Target, cytochrome c domain-containing protein: MKKMMQLGLVISTVLMGATVTYANDAAEGIDAAKLFKKKCAMCHAIDKNKTGPAVKGMNSDSEALRSAITNGQNRMPKFGEKFSAEEIDALVLYIQAQK

Starting nanobody, numbered sequentially along the chain: QVQLVESGGGPVEAGGSLRLSCAASGRTSDIYAMAWFRQAPGKEREFLSVLLWRAGATSIADSVKGRFTMSRDPAKITVYLQMNGLKPEDTAVYYCAASTSRYRNFLSFSDDDYDWGQGTQVTVSS

Backbone model:
């Protein structure tokens, strides 16, 4: 009966498990190229217009790009509820880097 | 404001490698992006790379792509520039920069857009 108080161990196990079984590598940042290929490339190519404009022809302004991705624009759907703010910023950087 | 201290510069032979570090202190919770630049004597300051702090996403300038990589250690609030295959033309003062504004064009910088470190000299001999 007193030994069943050993459940107090429950407290430490969570912390212990997290620290011991750490992923071997530091988490890498968002892979915007992969995200773009998966979610954006069906309408956007780097070098030529498709359903949407070529990436190299887009407005490079961060606020304009962030707004278009978040809120949608014309025939482009909004992604604000589908992507995290971090994912959207990673895509903005990716787009700017293609110019 | 954010204070930045670069380290890891110095002399190195052509073909060699260096890893630069930049440790941030001060209002580090406000950091949005960190970047590396360099300036050779008599030349304009050249953008090398940027890292978005929360996203971990990076971009590297075409001139050094394949040779230089940027990374971070979030626990130390530190960014690194790994420089491989160094050439004499890489000789420059290397600067770390930090931005607290998410509204900037990440690749189009002015001196007023960043907090800057004092720089670390890299000298590549033949």
């Amino acid at each position: 009966m007193k030994k069943m108080m050993q459940l107090g161990l429950v407290i430490s196990t969570v912390l212990m498990g997290a620290t011991v079984t750490y992923a071997n590598d530091a988490a890498e940042g968002i892979d915007a190229a992969k995200l773009f290929k998966k979610k954006c490339a069906m309408c956007h190519a780097i070098d030529k217009n498709k359903t949407g404009p070529a990436v190299k022809g887009m407005n490079s302004d961060s606020e304009a790009l962030r707004s278009a991705i978040t809120n949608g624009q014309n025939r482009m759907p909004k992604f604000g509820e589908k992507f995290s703010a971090e994912e959207i910023d990673a895509l903005v950087l990716y787009i700017q880097a293609q110019k | 404001q954010v204070q930045l201290v670069e380290s890891g510069g110095g002399p190195v032979e052509a073909g060699g490698s260096l890893r630069l570090s930049c440790a941030a202190s001060g209002r580090t919770s406000d950091i949005y992006a960190m970047a590396w630049f360099r300036q050779a004597p008599g030349k304009e300051r050249e953008f090398l790379s940027v890292l978005l702090w929360r996203a971990g996403a990076t971009s590297i300038a075409d001139s050094v792509k394949g040779r230089f990589t940027m990374s971070r250690d979030p626990a130390k609030i530190t960014v690194y520039l790994q420089m491989n295959g160094l050439k004499p033309e890489d000789t420059a003062v290397y600067y770390c920069a930090a931005s607290t504004s998410r509204y900037r064009n990440f690749l189009s910088f002015s001196d007023d857009d960043y907090d800057w470190g004092q720089g670390t000299q890299v000298t590549v001999s033949s």

All structures and binding outcomes described here were predicted by computation, and none was measured in an experiment.

## Trial 1: G56P

The CDR2 substitution G56P lowered predicted affinity relative to the starting design, which remained the parent sequence. Binder Gly56 had only grazed target Gly29 and Ile30, whereas proline rested against Gly29 and formed a backbone hydrogen bond with Ile30. However, binder Ala55 traded its packing on target Glu86 for Ile30, and binder Phe106 lost its backbone hydrogen bond to target Gln96. The rigid ring may have strained the loop.

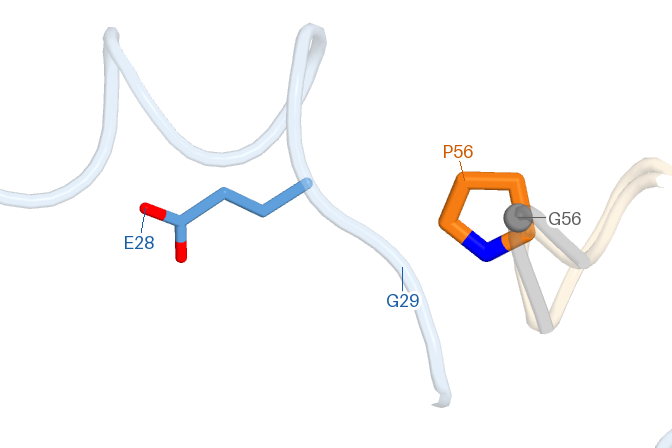
G56P beside target Glu28 and Gly29, with the old side chain in gray, the new one in orange and target residues in blue. Throughout, dashed lines are the polar contacts of just the one model drawn; some don't hold up in repeat predictions, and the text doesn't count them.

## Trial 2: L52V and N105G

Combining L52V in CDR2 with N105G in CDR3 gave far lower predicted affinity. Binder Leu52 had lain against target Asp89 and Leu93, while binder Asn105 had touched target Gln96 and hydrogen-bonded to the backbone of target Ser60. The variant could not be placed reliably on the target, so its contacts were unknown, and neither substitution could be blamed alone.

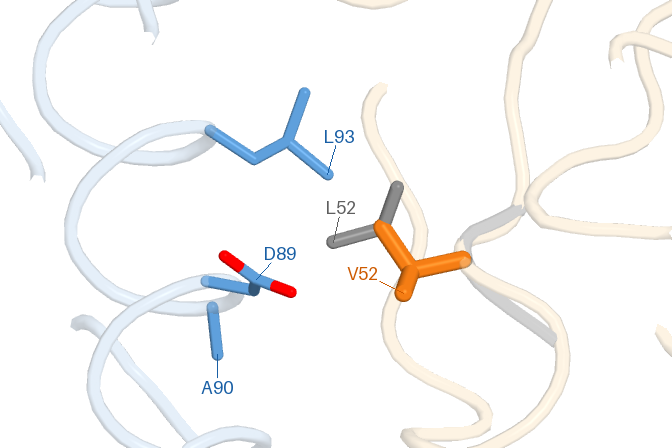
L52V laid onto the parent's pose, near target Asp89, Ala90 and Leu93.

## Trial 3: F106Y

Predicted affinity was essentially unchanged by F106Y in CDR3. Like phenylalanine, tyrosine contacted target Leu93 and made a backbone hydrogen bond to target Gln96. It also reached target Val92 and hydrogen-bonded to target Arg66, but these additions brought no evident benefit, and phenylalanine was retained.

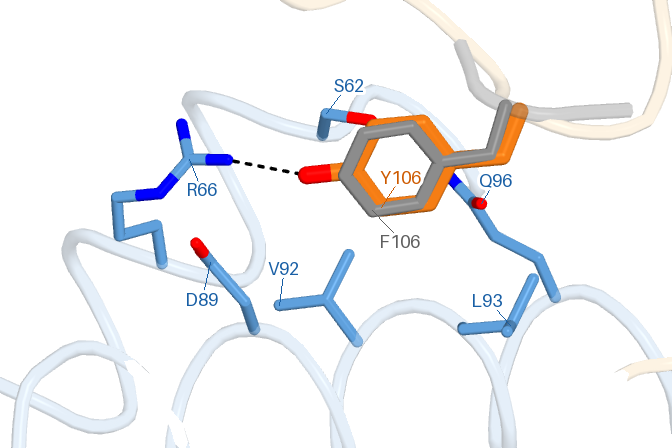
F106Y among target Ser62, Arg66, Asp89, Val92, Leu93 and Gln96.

## Trial 4: N105S

N105S left predicted affinity about the same and was not adopted. The shorter serine gave up asparagine's hydrogen bond to target Ser60 and its packing against target Gln96, keeping only glancing contacts. Those asparagine interactions therefore appeared to contribute little.

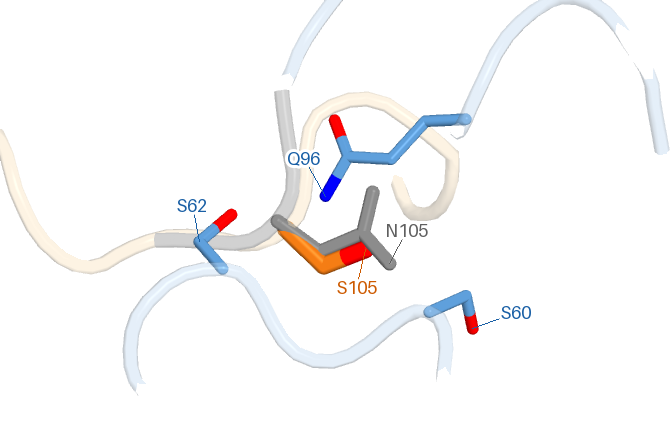
N105S near target Ser60, Ser62 and Gln96.

## Trial 5: A57V

With A57V in CDR2, predicted affinity was lower. Valine kept alanine's contact with target Ala90 and added target Ile30. Elsewhere, binder Ala55 came away from target Glu86, and the backbone hydrogen bond from binder Phe106 to target Gln96 disappeared. The branched side chain probably needed more room than this site offered.

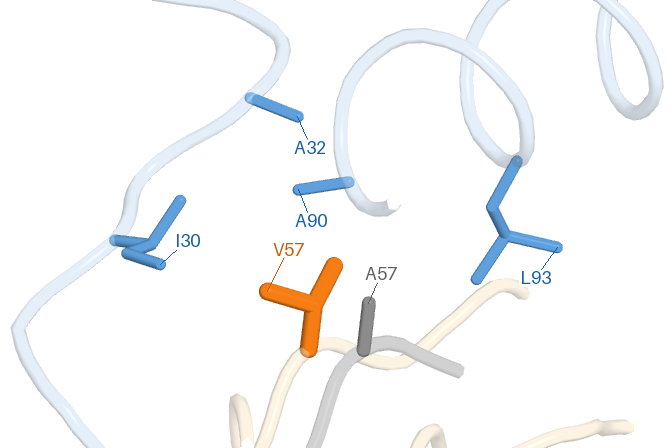
A57V with target Ile30, Ala32, Ala90 and Leu93.

## Trial 6: R54P and S59G

The CDR2 pair R54P and S59G reduced predicted affinity. Proline still touched target Glu86 but could not replace the salt bridge made by binder Arg54. The pose shifted, and binder positions 50 and 59 no longer packed against target Leu93. Binder Phe47, Ala57 and Thr58 instead met target Val20, Tyr22 and Ala23, respectively. These contacts apparently did not offset the losses, although the two substitutions' effects could not be separated.

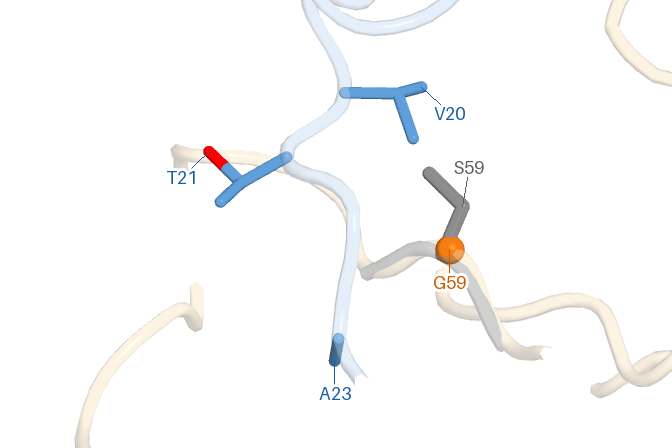
S59G near target Val20, Thr21 and Ala23, with the parent laid onto the new pose.

## Trial 7: Y103R

Y103R in CDR3 raised predicted affinity, and the variant became the parent sequence. Tyrosine had leaned on target Glu63, whereas arginine made a backbone hydrogen bond to target Ser62. The neighboring binder Arg104 gained a salt bridge with target Asp61 and a backbone-to-backbone hydrogen bond with Ser62. Binder Arg54 lost its packing against target Glu86, and binder Arg102 its backbone hydrogen bond to target Arg66. Added positive charge plausibly suited the acidic target stretch containing Asp61 and Glu63.

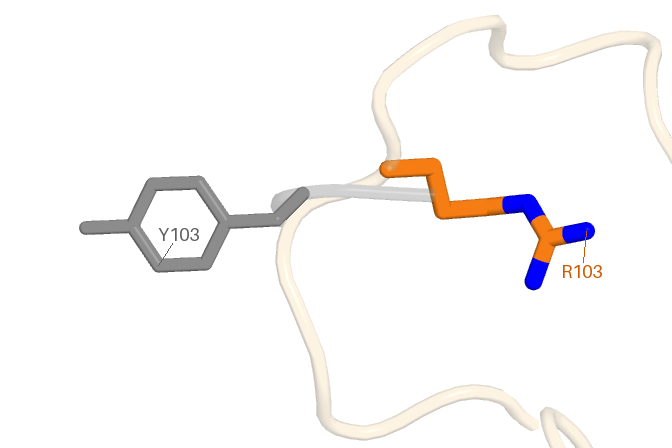
Y103R with the parent laid onto the new pose and no target residue close enough to draw.

## Trial 8: N105G

On its own, N105G gave lower predicted affinity than the new parent sequence. Asparagine's packing against target Gln96 was lost, as were backbone hydrogen bonds from binder Arg103 and Arg104 to target Ser62. Because serine had been tolerated earlier with little contact, glycine's flexibility seemed a likelier cause than the missing packing.

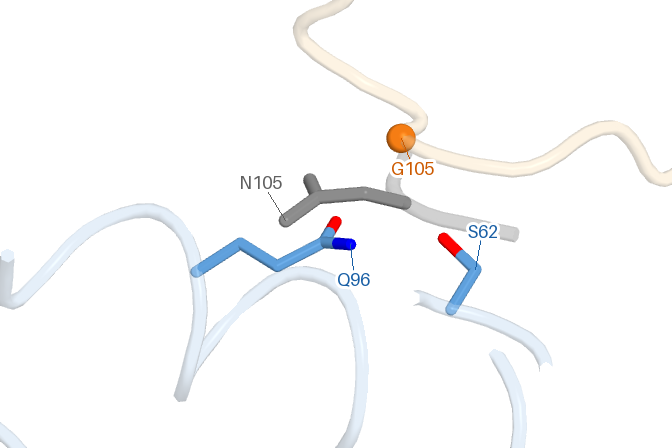
N105G near target Ser62 and Gln96, with the parent laid onto the new pose.

## Trial 9: A57L

Predicted affinity fell sharply with A57L. Alanine had fitted against target Ala90, but no dependable binding arrangement emerged for the leucine variant. Together with the milder loss for valine, this suggested a tight size limit at binder position 57.

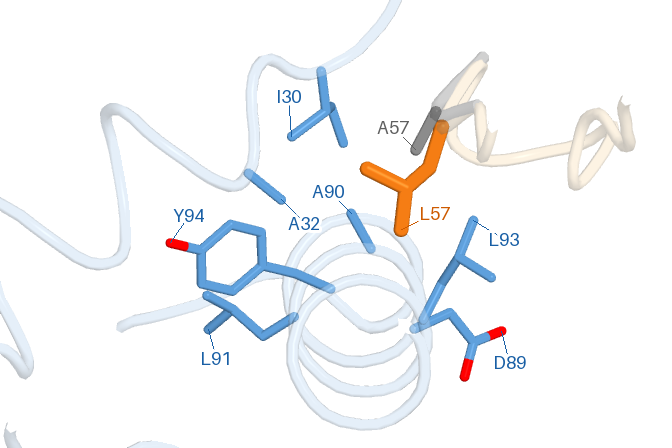
A57L laid onto the parent's pose, among target residues including Ile30, Ala90, Leu93 and Tyr94.

## Trial 10: N105G and L107W

Introduced together in CDR3, N105G and L107W lowered predicted affinity. Tryptophan covered the same target residues as leucine, namely Leu93, Gln96 and Ala97, while glycine scarcely reached Gln96. The pose moved, breaking backbone hydrogen bonds from binder Arg103 and Arg104 to target Ser62 and the salt bridge to target Asp61. Since N105G was unfavorable alone, tryptophan's own effect remained unresolved.

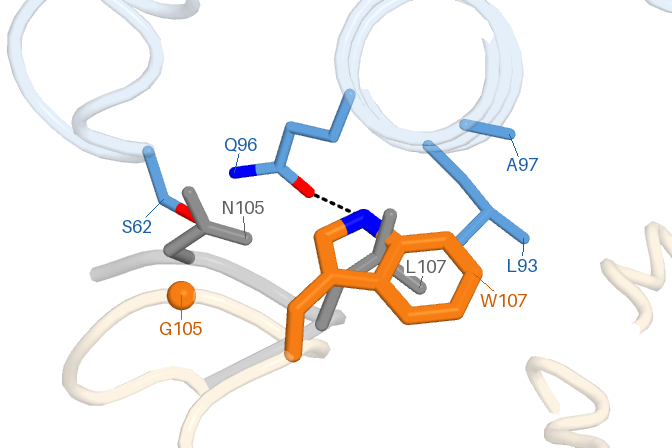
L107W and N105G near target Ser62, Leu93, Gln96 and Ala97, with the parent laid onto the new pose.

## Trial 11: N105Q

The N105Q variant had lower predicted affinity. Where asparagine had rested on target Gln96, glutamine hydrogen-bonded to that residue, to target Asp61 and to the backbone of target Ser60. Meanwhile, binder Arg104 lost its salt bridge with Asp61, and binder Phe106 and Leu107 lost packing against target Val92 and Leu93, respectively. The longer side chain may have competed for Asp61 and displaced its neighbors.

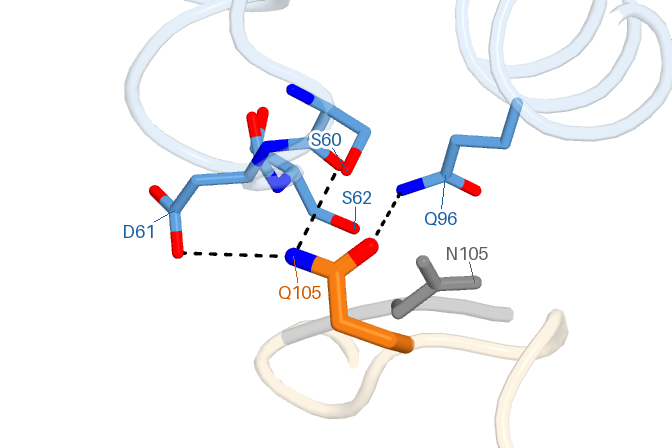
N105Q with target Ser60, Asp61, Ser62 and Gln96.

## Trial 12: R103K

R103K made no appreciable difference to predicted affinity, so arginine stayed. Lysine only brushed target Ser62, without the parent's backbone hydrogen bond. This was consistent with positive charge mattering more at binder position 103 than that particular bond.

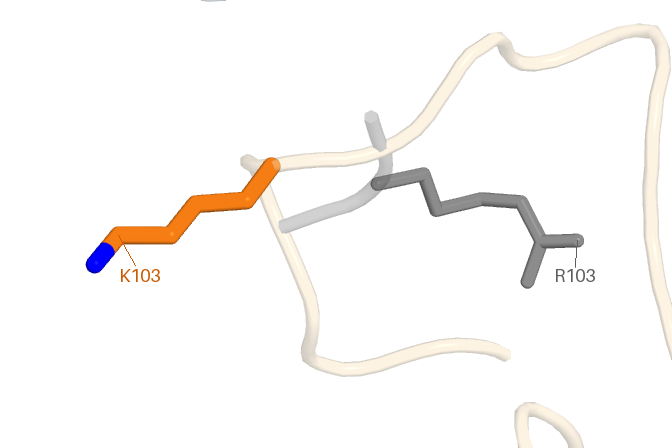
R103K, with no target residue near enough to be shown.

## Trial 13: L107R

Predicted affinity dropped with L107R. Arginine preserved leucine's contacts with target Gln96 and Ala97 but not with target Leu93. A charged side chain was probably a poor partner for this nonpolar part of the helix.

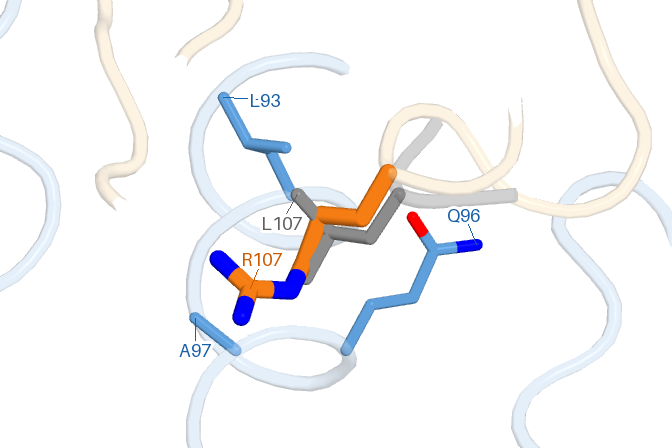
L107R beside target Leu93, Gln96 and Ala97.

## Trial 14: F106T

After F106T, predicted affinity stayed level, and the parent sequence was kept. Threonine lacked phenylalanine's packing against target Val92 and Leu93 and its backbone hydrogen bond to target Gln96. Binder Asn105 also drew away from Gln96. The contacts did not explain why these losses were tolerated, but the aromatic ring appeared dispensable.

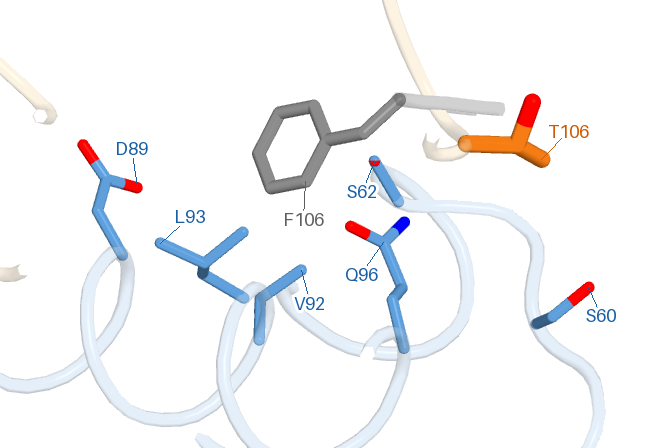
F106T among target residues including Ser62, Val92, Leu93 and Gln96.

## Trial 15: A33L and L107F

Pairing A33L in CDR1 with L107F gave higher predicted affinity, and both entered the parent sequence. Neither alanine nor leucine at binder position 33 touched the target consistently. Phenylalanine retained leucine's contacts with target Leu93, Gln96 and Ala97, while binder Asn105 lost its packing against Gln96. The ring may have covered the helix better, or binder Leu33 may have supported the loops, but the contacts did not show which substitution was responsible.

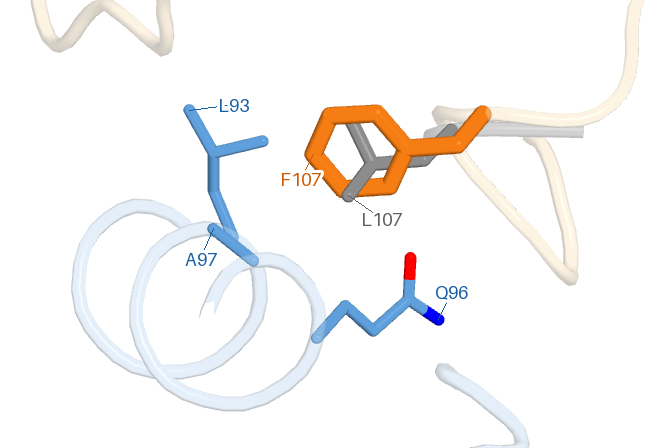
L107F beside target Leu93, Gln96 and Ala97.

## Trial 16: S110T

S110T in CDR3 had little effect on predicted affinity and was not carried forward. Neither residue made lasting contact with the target, so the extra methyl group presumably had nothing to engage.

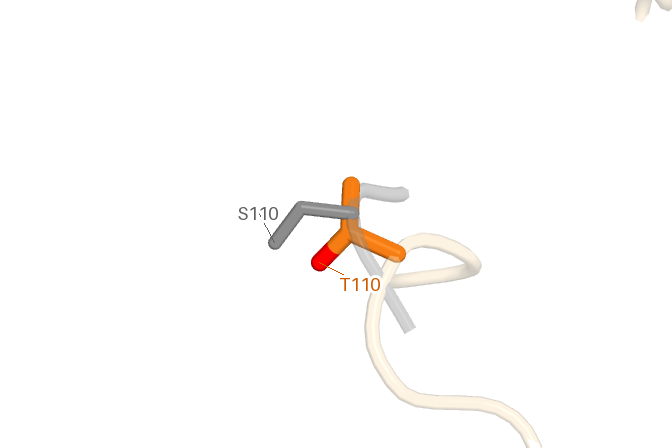
S110T, with no target residue within drawing distance.

## Trial 17: F106P

Predicted affinity was higher with F106P, which joined the parent sequence. Proline kept phenylalanine's contact with target Leu93 but not those with target Val92 and Gln96. As the pose shifted, binder Val50 settled against Leu93, and binder Arg102 regained its backbone hydrogen bond to target Arg66. Binder Tyr32 exchanged a hydrogen bond to target Asp89 for packing, and binder Arg104 lost its salt bridge to target Asp61 and its backbone pairing with target Ser62. Since tyrosine and threonine had been neutral in earlier parents, proline may have helped by constraining the loop.

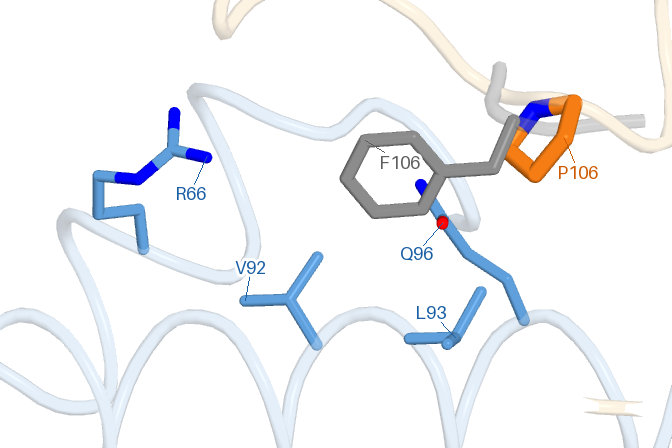
F106P with target Arg66, Val92, Leu93 and Gln96.

## The resulting design

The best design carried A33L, Y103R, F106P and L107F. Its predicted affinity was far higher than that of the starting nanobody, and its interface was modelled with confidence.

Final sequence: QVQLVESGGGPVEAGGSLRLSCAASGRTSDIYLMAWFRQAPGKEREFLSVLLWRAGATSIADSVKGRFTMSRDPAKITVYLQMNGLKPEDTAVYYCAASTSRRRNPFSFSDDDYDWGQGTQVTVSS

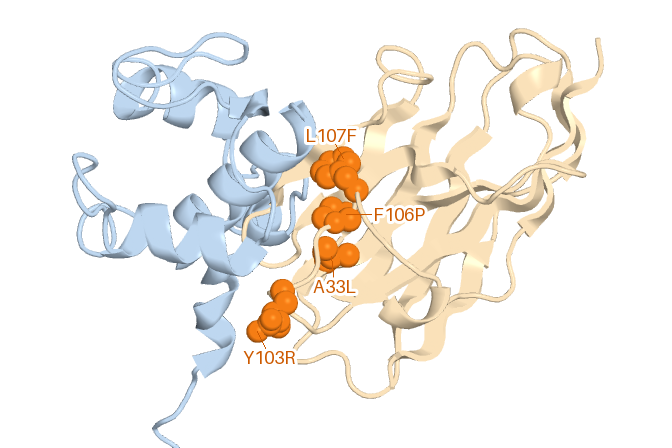
The final complex, with the target in pale blue, the binder in pale orange and the substituted side chains as orange spheres.

The predictions favored a largely nonpolar surface around target Leu93, supplied by binder Val50, Leu52, Ser59, Pro106 and Phe107. Proline did best at binder position 106, and position 107 suited a hydrophobic residue, although phenylalanine was tested only alongside Leu33. Binder position 57 favored the small alanine opposite target Ala90.

Polar contacts surrounded this patch. Binder Arg54 and Arg102 formed salt bridges with target Glu86 and Asp89, while binder Tyr32 and Ala55 hydrogen-bonded to target Arg66 and Ile30, respectively. Binder residues 103 to 105 held the target stretch from Ser60 to Glu63, with a positive side chain preferred at 103 and asparagine or serine accepted at 105.

The predictions argued against larger residues at binder position 57, proline at 56, glycine or glutamine at 105, arginine at 107, and the R54P and S59G pair. They also gave no reward for extra contacts as such, particularly when these came at the expense of neighboring interactions.